Q: A tyrosine on one of the target's helices sits in the middle of the site, with loops nearby. The target is the putative addiction module antidote protein of Duganella lactea, or possibly one domain of it, and the binder is a nanobody.

The target sequence: MPDYHPYDFAAALVDAASIKTFLSEALQPGDMRYFSAALTIVGRSKGITELAVKTALPHEQIAAALTAPDNLRSATTCAILQAIGLQLHPSSAS

The starting nanobody: QVQLVESGGGLVQAGGSLRLSCAASGRTFSRYVMGWFRQAPGKERESVAAISTSGGPLHYADSVKGRFTISRDNSKNTVYLQMNSLKPEDTAVYYCAAGVPGAVITVENAIYWGQGTQVTVSS

Folding the sequences together gives this model.
């Protein structure tokens, strides 16, 4: 009774547009742990190449910032979100 | 923000069956992928099964394929693990976990965990 199919959604995130859509959906639950986990998925994706171009930041810095446990507090994360047209609102209760 | 509570564990003889339930409290259960994990004494926690937001199974560990079935009922905020043909090596604490869609849920990427329910399979 196999089932299967983990899909590596990080592999599908190949450009800034797909990343923006994914992160926009991840904000809908209003759960910042959820969003932080979504950032980690983005940090392992091929799409960080385009994020590096848009932010003028090194690939390795982007990947490290997005996959870090404190990625919501990172200035690099903020720069990435701004470059793709998303704004993280730190006034959310925690 | 989500609380997960497992139930249904117990002592069972080899060859028997158990059904585990994981009740979620809080909001937006239907937006999470869910998984069952287990940890035997002295061993690391391992993935057992995972299920998508819509109820399609994503993964089974090779050691449980054909014997265990994961399912969910989003209207009841509950995920289940039907465990058949139990073996002594299935003895462990079983944990329910929640994660973000778009990645296979793992010990490292799960964002909410239950407290666990003990399953003991006697020979």
């Amino acid at each position: 009774m196999p089932d299967y199919h983990p899909y590596d959604f990080a592999a599908a995130l190949v450009d800034a547009a797909s990343i923006k859509t994914f992160l926009s959906e991840a904000l809908q639950p209003g759960d910042m742990r959820y969003f932080s986990a979504a950032l980690t998925i983005v940090g392992r994706s091929k799409g960080i190449t385009e994020l590096a171009v848009k932010t003028a930041l090194p690939h390795e810095q982007i990947a490290a910032a997005l996959t870090a446990p404190d990625n919501l507090r990172s200035a690099t994360t903020c720069a990435i979100l701004q470059a793709i047209g998303l704004q993280l609102h730190p006034s959310s209760a925690s | 923000q989500v609380q997960l509570v497992e139930s249904g564990g117990g002592l069972v003889q080899a060859g028997g069956s158990l059904r585990l339930s994981c009740a979620a409290s809080g909001r937006t259960f239907s937006r999470y992928v869910m998984g069952w994990f287990r940890q035997a004494p002295g061993k690391e926690r391992e993935s057992v099964a995972a299920i998508s937001t819509s109820g399609g199974p994503l993964h089974y560990a090779d050691s449980v394929k054909g014997r265990f079935t994961i399912s969910r009922d989003n209207s009841k905020n509950t995920v289940y693990l039907q465990m058949n043909s139990l073996k002594p090596e299935d003895t462990a604490v079983y944990y329910c976990a929640a994660g973000v869609p778009g990645a296979v849920i793992t010990v490292e990427n799960a964002i909410y965990w239950g407290q666990g329910t003990q399953v003991t399979v006697s020979s």

How do they fit together?

A: All structures and binding effects here come from computer modelling, not measurement. That tyrosine is the target's Y34, and the binder's CDR1 and CDR3 loops gather around it, while CDR2 reaches the target's Y7. Numbering is sequential along each chain, with no antibody scheme. Each mutant is built on, and compared with, the best design so far: the incumbent.

Q: The binder's V100, in CDR3, packs against the target's Y34, A37, A38 and I41. How does binding shift, if at all, with V100->F?

A: It is predicted to shift downward. The mutant has no reliable pose, so its contacts are unknown. A phenyl ring may be too bulky for this shallow hydrophobic patch.

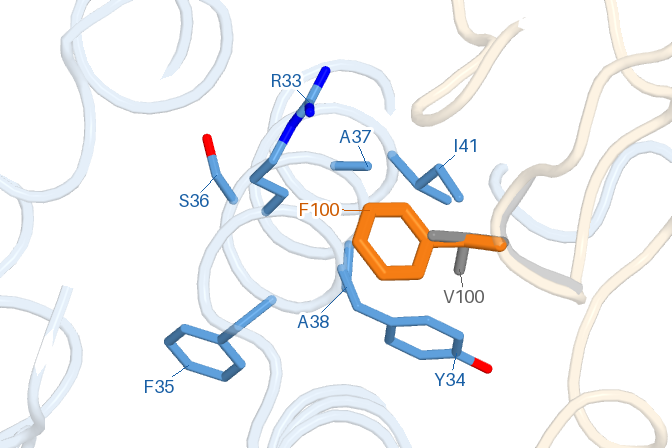
V100->F overlaid on the earlier pose near the target's Y34, A37, A38 and I41, with the old side chain gray, the new one orange and target residues blue. In every panel, a dashed line is a polar contact in that particular model; a bond that most other predictions lack is treated as absent in the text.

Q: In CDR1, Y32 hydrogen-bonds to the target's D31 and rests on Y34. In CDR3, G102 makes a backbone-to-backbone hydrogen bond with the target's F9. Will Y32->E with G102->S let the binder engage more strongly?

A: No, less strongly, by prediction, and its placement is uncertain. Glutamate could be repelled by D31, though either replacement may be responsible.

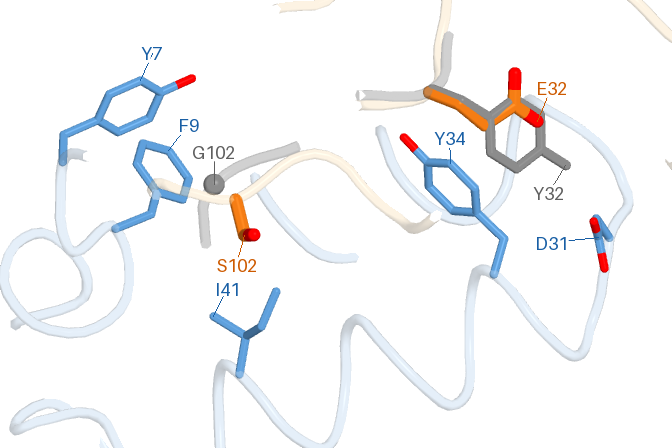
Y32->E and G102->S overlaid on the earlier pose, with the target's F9, D31 and Y34.

Q: The binder's R31, in CDR1, lies against the target's P29, and its backbone bonds to Y34. CDR3's Y112 hydrogen-bonds to the target's D31 and packs on R33. Is R31->Y with Y112->F an improvement or a regression?

A: A predicted regression, with no trustworthy pose. Phenylalanine lacks the hydroxyl for bonding to D31, but this pair alone cannot assign blame.

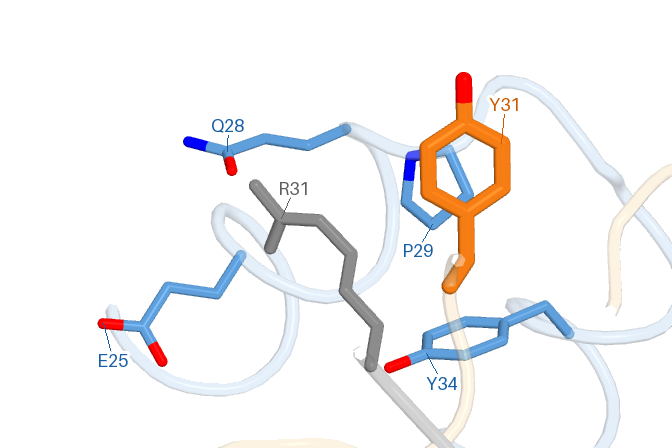
R31->Y near the target's Q28, P29 and Y34.

Q: G102 has its backbone bond to the target's F9, and V104, also in CDR3, only grazes the target's Y7. G102->S with V104->G: gain, loss, or wash?

A: A computed loss, and the binder finds no dependable position. Moving the glycine might alter how the loop bends, but the two effects cannot be separated.

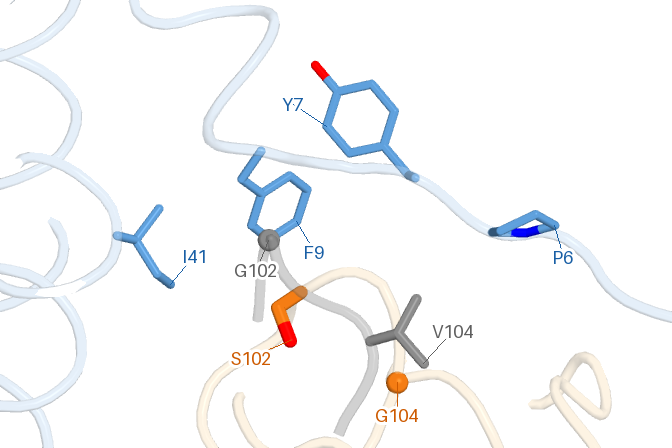
G102->S and V104->G beside the target's Y7, F9 and I41.

Q: H59, in CDR2, has no lasting target contact, while Y112 meets the target's D31 and R33. Which way does binding move with H59->L plus Y112->T?

A: Downward in the model, again without a clear pose. Threonine is probably too short to reach D31, although H59->L could also contribute.

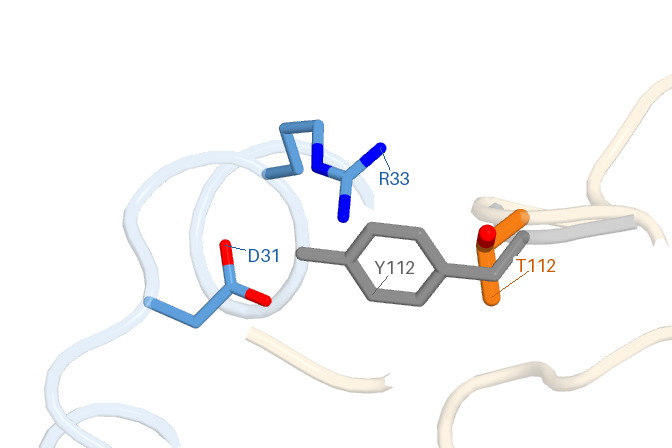
Y112->T with the target's D31 and R33.

Q: Back to V100, on the target's Y34, A37, A38 and I41. Will V100->I strengthen engagement?

A: Yes, the predicted gain is large, and this mutant becomes the incumbent. I100 touches the same residues, and the binder's I111 now packs against the target's R33. Isoleucine keeps valine's branched shape and adds one carbon, plausibly filling the patch better without the bulk of a ring.

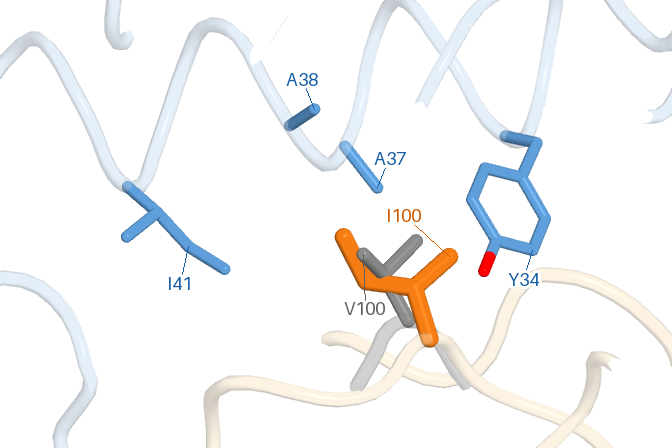
V100->I against the target's Y34, A37, A38 and I41.

Q: In this incumbent, Y112 hydrogen-bonds to the target's D31 and packs against both D31 and R33. Does Y112->F alone improve on it or regress?

A: It regresses sharply in the prediction, leaving no credible pose. Only the hydroxyl is removed, which suggests that its bond to D31 matters greatly.

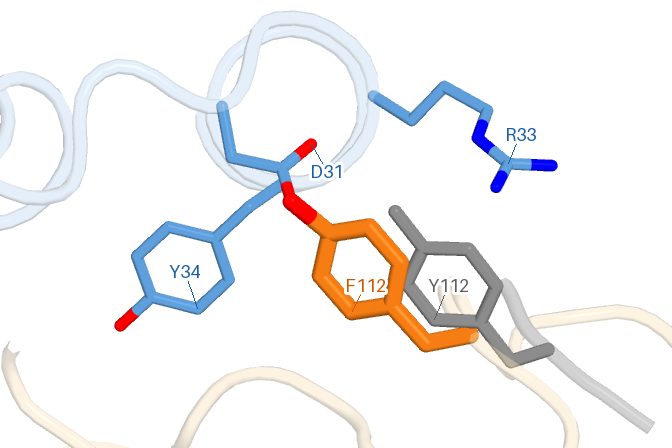
Y112->F near the target's D31, R33 and Y34.

Q: A103, in CDR3, just brushes the target's Y7, I41 and R44. Is A103->S a gain, a loss, or a wash?

A: A predicted wash, so it is not kept. S103 hydrogen-bonds to R44, but that bond may merely repay the cost of displacing water.

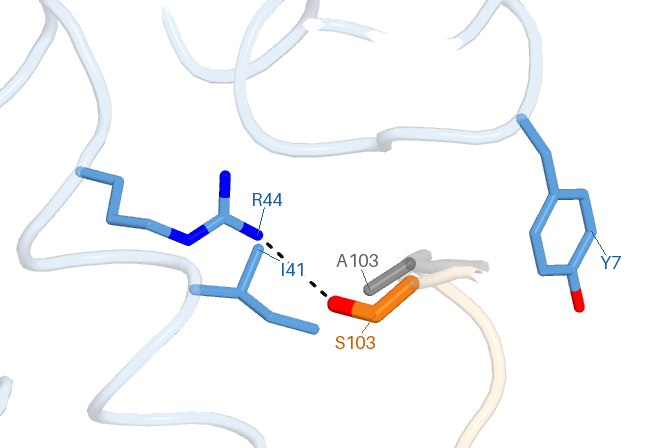
A103->S among the target's Y7, I41 and R44.

Q: The binder's Y32 bonds to the target's D31 and lies against Y34. Does Y32->R shift binding?

A: It shifts far downward, as computed, and the pose becomes unreliable. Arginine could in principle pair with aspartate, so charge alone seems no substitute for tyrosine's rigid ring and well-placed hydroxyl.

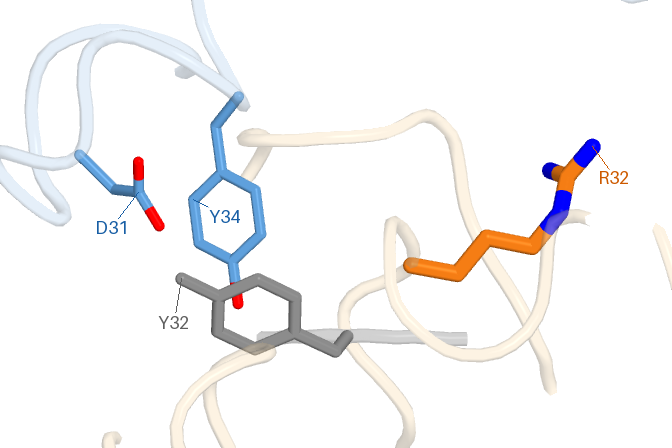
Y32->R beside the target's D31 and Y34.

Q: Y112 again, with its hydrogen bond to the target's D31 and packing on R33. Will Y112->M give a stronger hold?

A: No, a much weaker one is expected, with no settled placement. Methionine offers hydrophobic bulk but, like phenylalanine, no donor for D31.

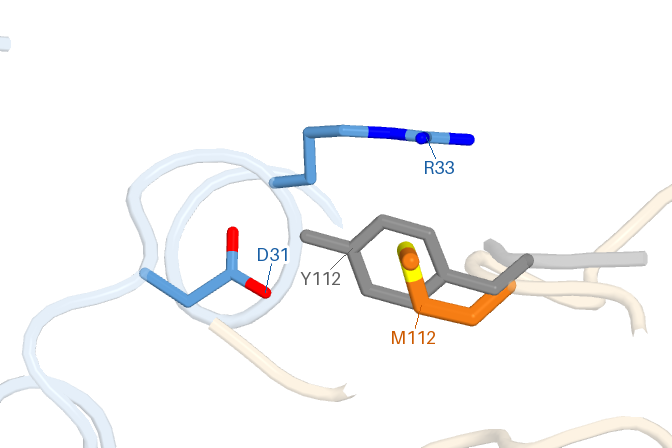
Y112->M beside the target's D31 and R33.

Q: P57, in CDR2, makes no consistent contact with the target. Is P57->W an improvement or a regression?

A: A modelled regression. W57 does pack against the target's H5 and P6, so the contacts don't explain it. Losing proline's restraint on the loop is one possibility.

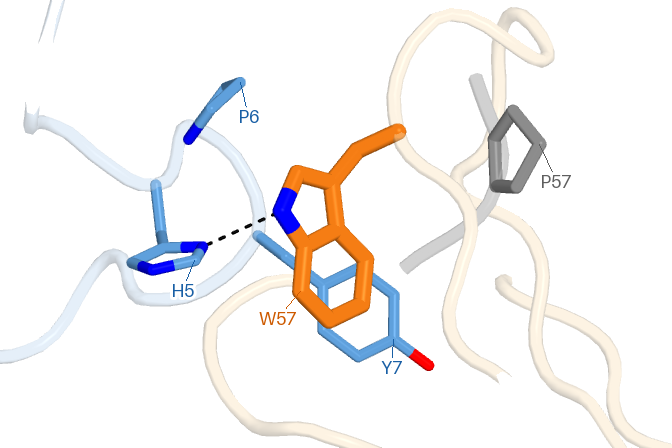
P57->W near the target's H5, P6 and Y7, with the old binder overlaid on the new pose.

Q: Consider Y32 again, touching the target's D31 and Y34. Y32->N: gain, loss, or wash?

A: A large predicted loss, without a convincing pose. Asparagine can donate a hydrogen bond, but it probably lacks the reach for D31 and the surface to cover Y34.

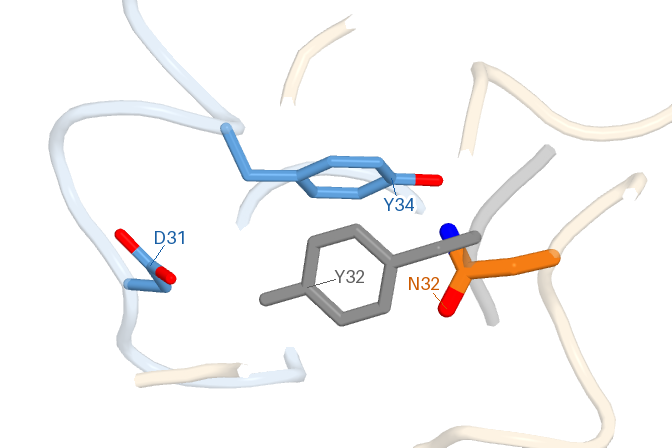
Y32->N with the target's D31 and Y34.

Q: The incumbent's R31 hydrogen-bonds to the backbone of the target's E25, packs on P29 and Y34, and bonds to Y34 through its own backbone. How does binding shift with R31->Y alone?

A: Upward, by prediction, making this the incumbent. Y31 gives up the E25 bond, keeps the other contacts and adds packing on the target's Q28. A flat ring probably suits this surface better than a flexible, charged chain. That points to Y112->F as the trouble in their earlier pairing.

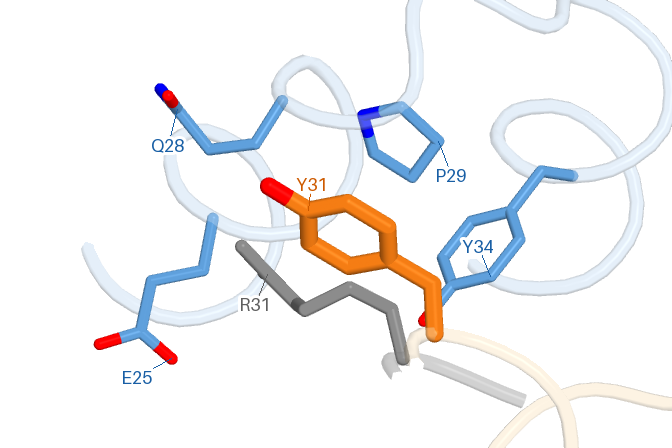
R31->Y with the target's E25, Q28, P29 and Y34.

Q: G102 bonds to the backbone of the target's F9, and Y112 holds the target's D31 and R33. Will G102->M with Y112->M make the binder engage more strongly?

A: No, far less strongly in the model. M102 packs on the target's F9 and F22 but loses the backbone bond, and M112 keeps only R33. The binder's L58 also leaves the target's Y7. Y112->M is very costly alone, so the effect of G102->M remains unclear.

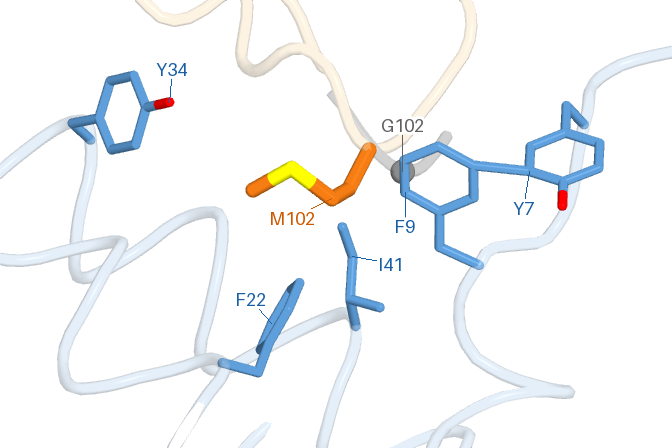
G102->M near the target's F9, F22, Y34 and I41.

Q: The binder's V33, in CDR1, packs on the target's Y7, and A103 skims the target's Y7, I41 and R44. Is V33->D with A103->S a step forward or back?

A: A predicted step forward, and both replacements enter the incumbent. D33 still packs on Y7 and now hydrogen-bonds to it, while S103 bonds to R44. The binder's P101 gains the target's F9, and its T28 loses the target's P29. Since A103->S alone is neutral in an earlier design, aspartate accepting a bond from Y7 is the likelier cause, though the two may cooperate.

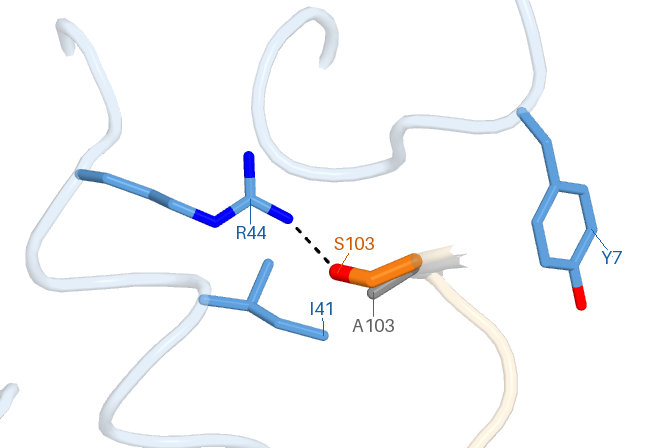
A103->S with the target's Y7, I41 and R44.

Q: The binder's D33 and CDR2's L58 both pack on the target's Y7, and D33 also bonds to it. D33->H with L58->M: gain, loss, or wash?

A: A heavy computed loss. H33 has no persistent contact, M58 only grazes the target from D3 to P6, and P101 comes off the target's F9. Releasing Y7 is the likely cost, though neither replacement is tested separately.

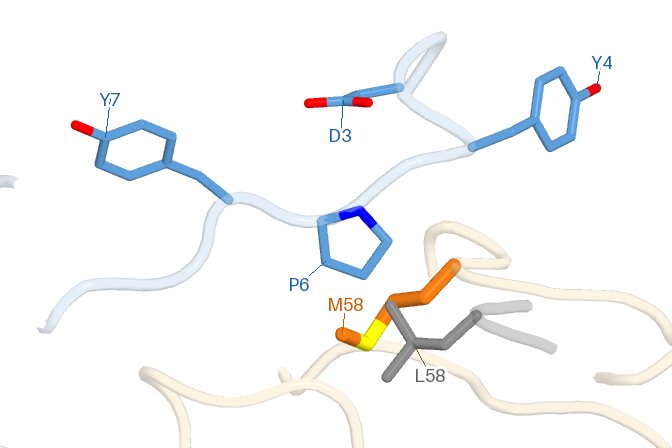
L58->M near the target's D3, Y4, P6 and Y7.

Q: Y112 still bonds to the target's D31 and packs on D31 and R33. What shift, if any, comes with Y112->H?

A: Essentially none is predicted, and the incumbent stays. H112 keeps the hydrogen bond but not the packing, while the binder's T28 and I111 pick up the target's P29 and Y34, respectively. Set beside phenylalanine and methionine, this suggests that the bond to D31 is the main requirement.

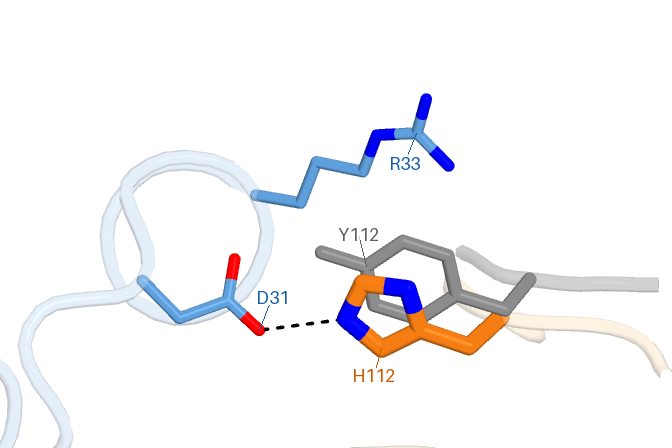
Y112->H beside the target's D31 and R33.

Q: In CDR3, P101 packs on the target's F9 and Y34, and I111 meets the target's R33 through packing and a backbone hydrogen bond. Will P101->V with I111->V tighten the interaction?

A: No, it is expected to be much weaker. V101 keeps F9 and trades packing on Y34 for a backbone bond to it, while V111 retains the R33 contacts. Such small differences hardly explain the drop. Proline may hold CDR3 in shape, but the shorter V111 could matter too.

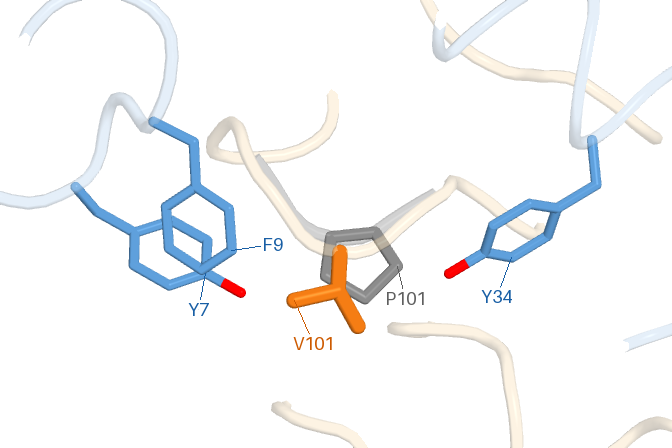
P101->V with the target's Y7, F9 and Y34.

Q: G102 has its backbone bond with the target's F9, and V104 now packs on the target's Y7. Is G102->F with V104->A an improvement or a regression?

A: Neither; it is predicted to perform on par and is not adopted. F102 keeps the backbone bond and packs on the target's F9, F22, Y34 and I41. A104 makes a backbone-to-backbone bond with Y7, while P101 loses F9. Gains and losses may cancel, but there is evidently room for a ring at 102 in this pairing.

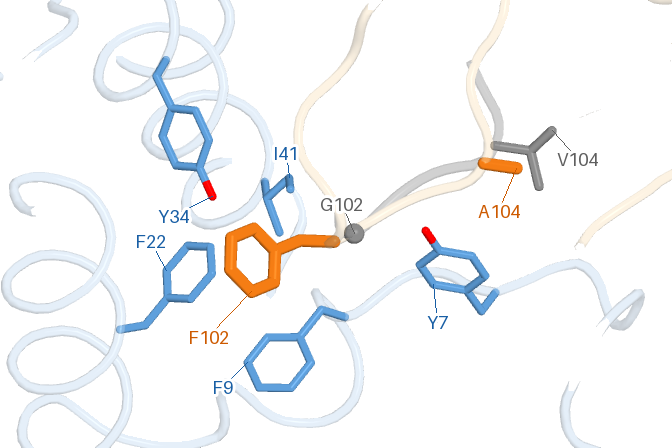
G102->F and V104->A among the target's Y7, F9, F22, Y34 and I41.

Q: Which design is best overall?

A: The one carrying V100->I, R31->Y, V33->D and A103->S. Its interface is confidently modelled, and its predicted binding is far better than the starting design's.

Its sequence: QVQLVESGGGLVQAGGSLRLSCAASGRTFSYYDMGWFRQAPGKERESVAAISTSGGPLHYADSVKGRFTISRDNSKNTVYLQMNSLKPEDTAVYYCAAGIPGSVITVENAIYWGQGTQVTVSS

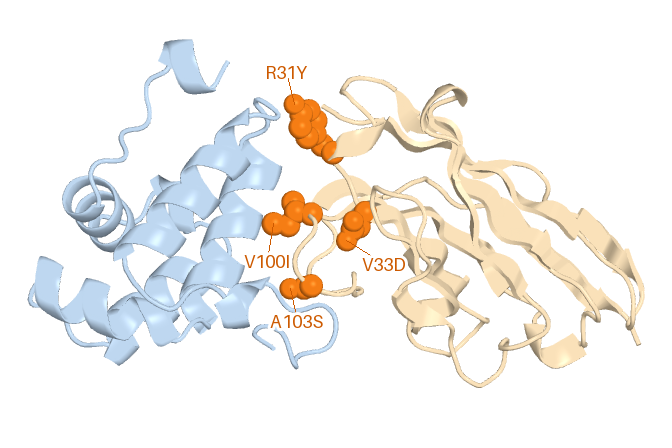
The whole final complex, with the target pale blue, the binder pale orange and side chains that differ from the start as orange spheres.

Q: What does this target want from a binder?

A: The predictions favor a medium-sized, branched hydrophobic side chain at binder position 100, against the target's Y34, A37, A38 and I41, with isoleucine best of those tried. They favor hydrogen-bond donors for the target's D31: tyrosine at 32, and tyrosine or histidine at 112. The binder's R27 also forms a salt bridge there, though its importance is untested.

Tyrosine at binder position 31 suits the target's Q28 and P29. Around the target's Y7, the favored arrangement is aspartate at binder position 33 and leucine at 58. On evidence from paired replacements, it seems prudent to keep P101, I111 and the backbone bond from 102 to the target's F9. Serine at 103 reaches the target's R44 but adds little alone.

The predictions disfavor phenylalanine at 100, arginine or asparagine at 32, tryptophan at 57, and side chains at 112 that cannot bond to the target's D31. Extra contacts alone do not guarantee better predicted binding.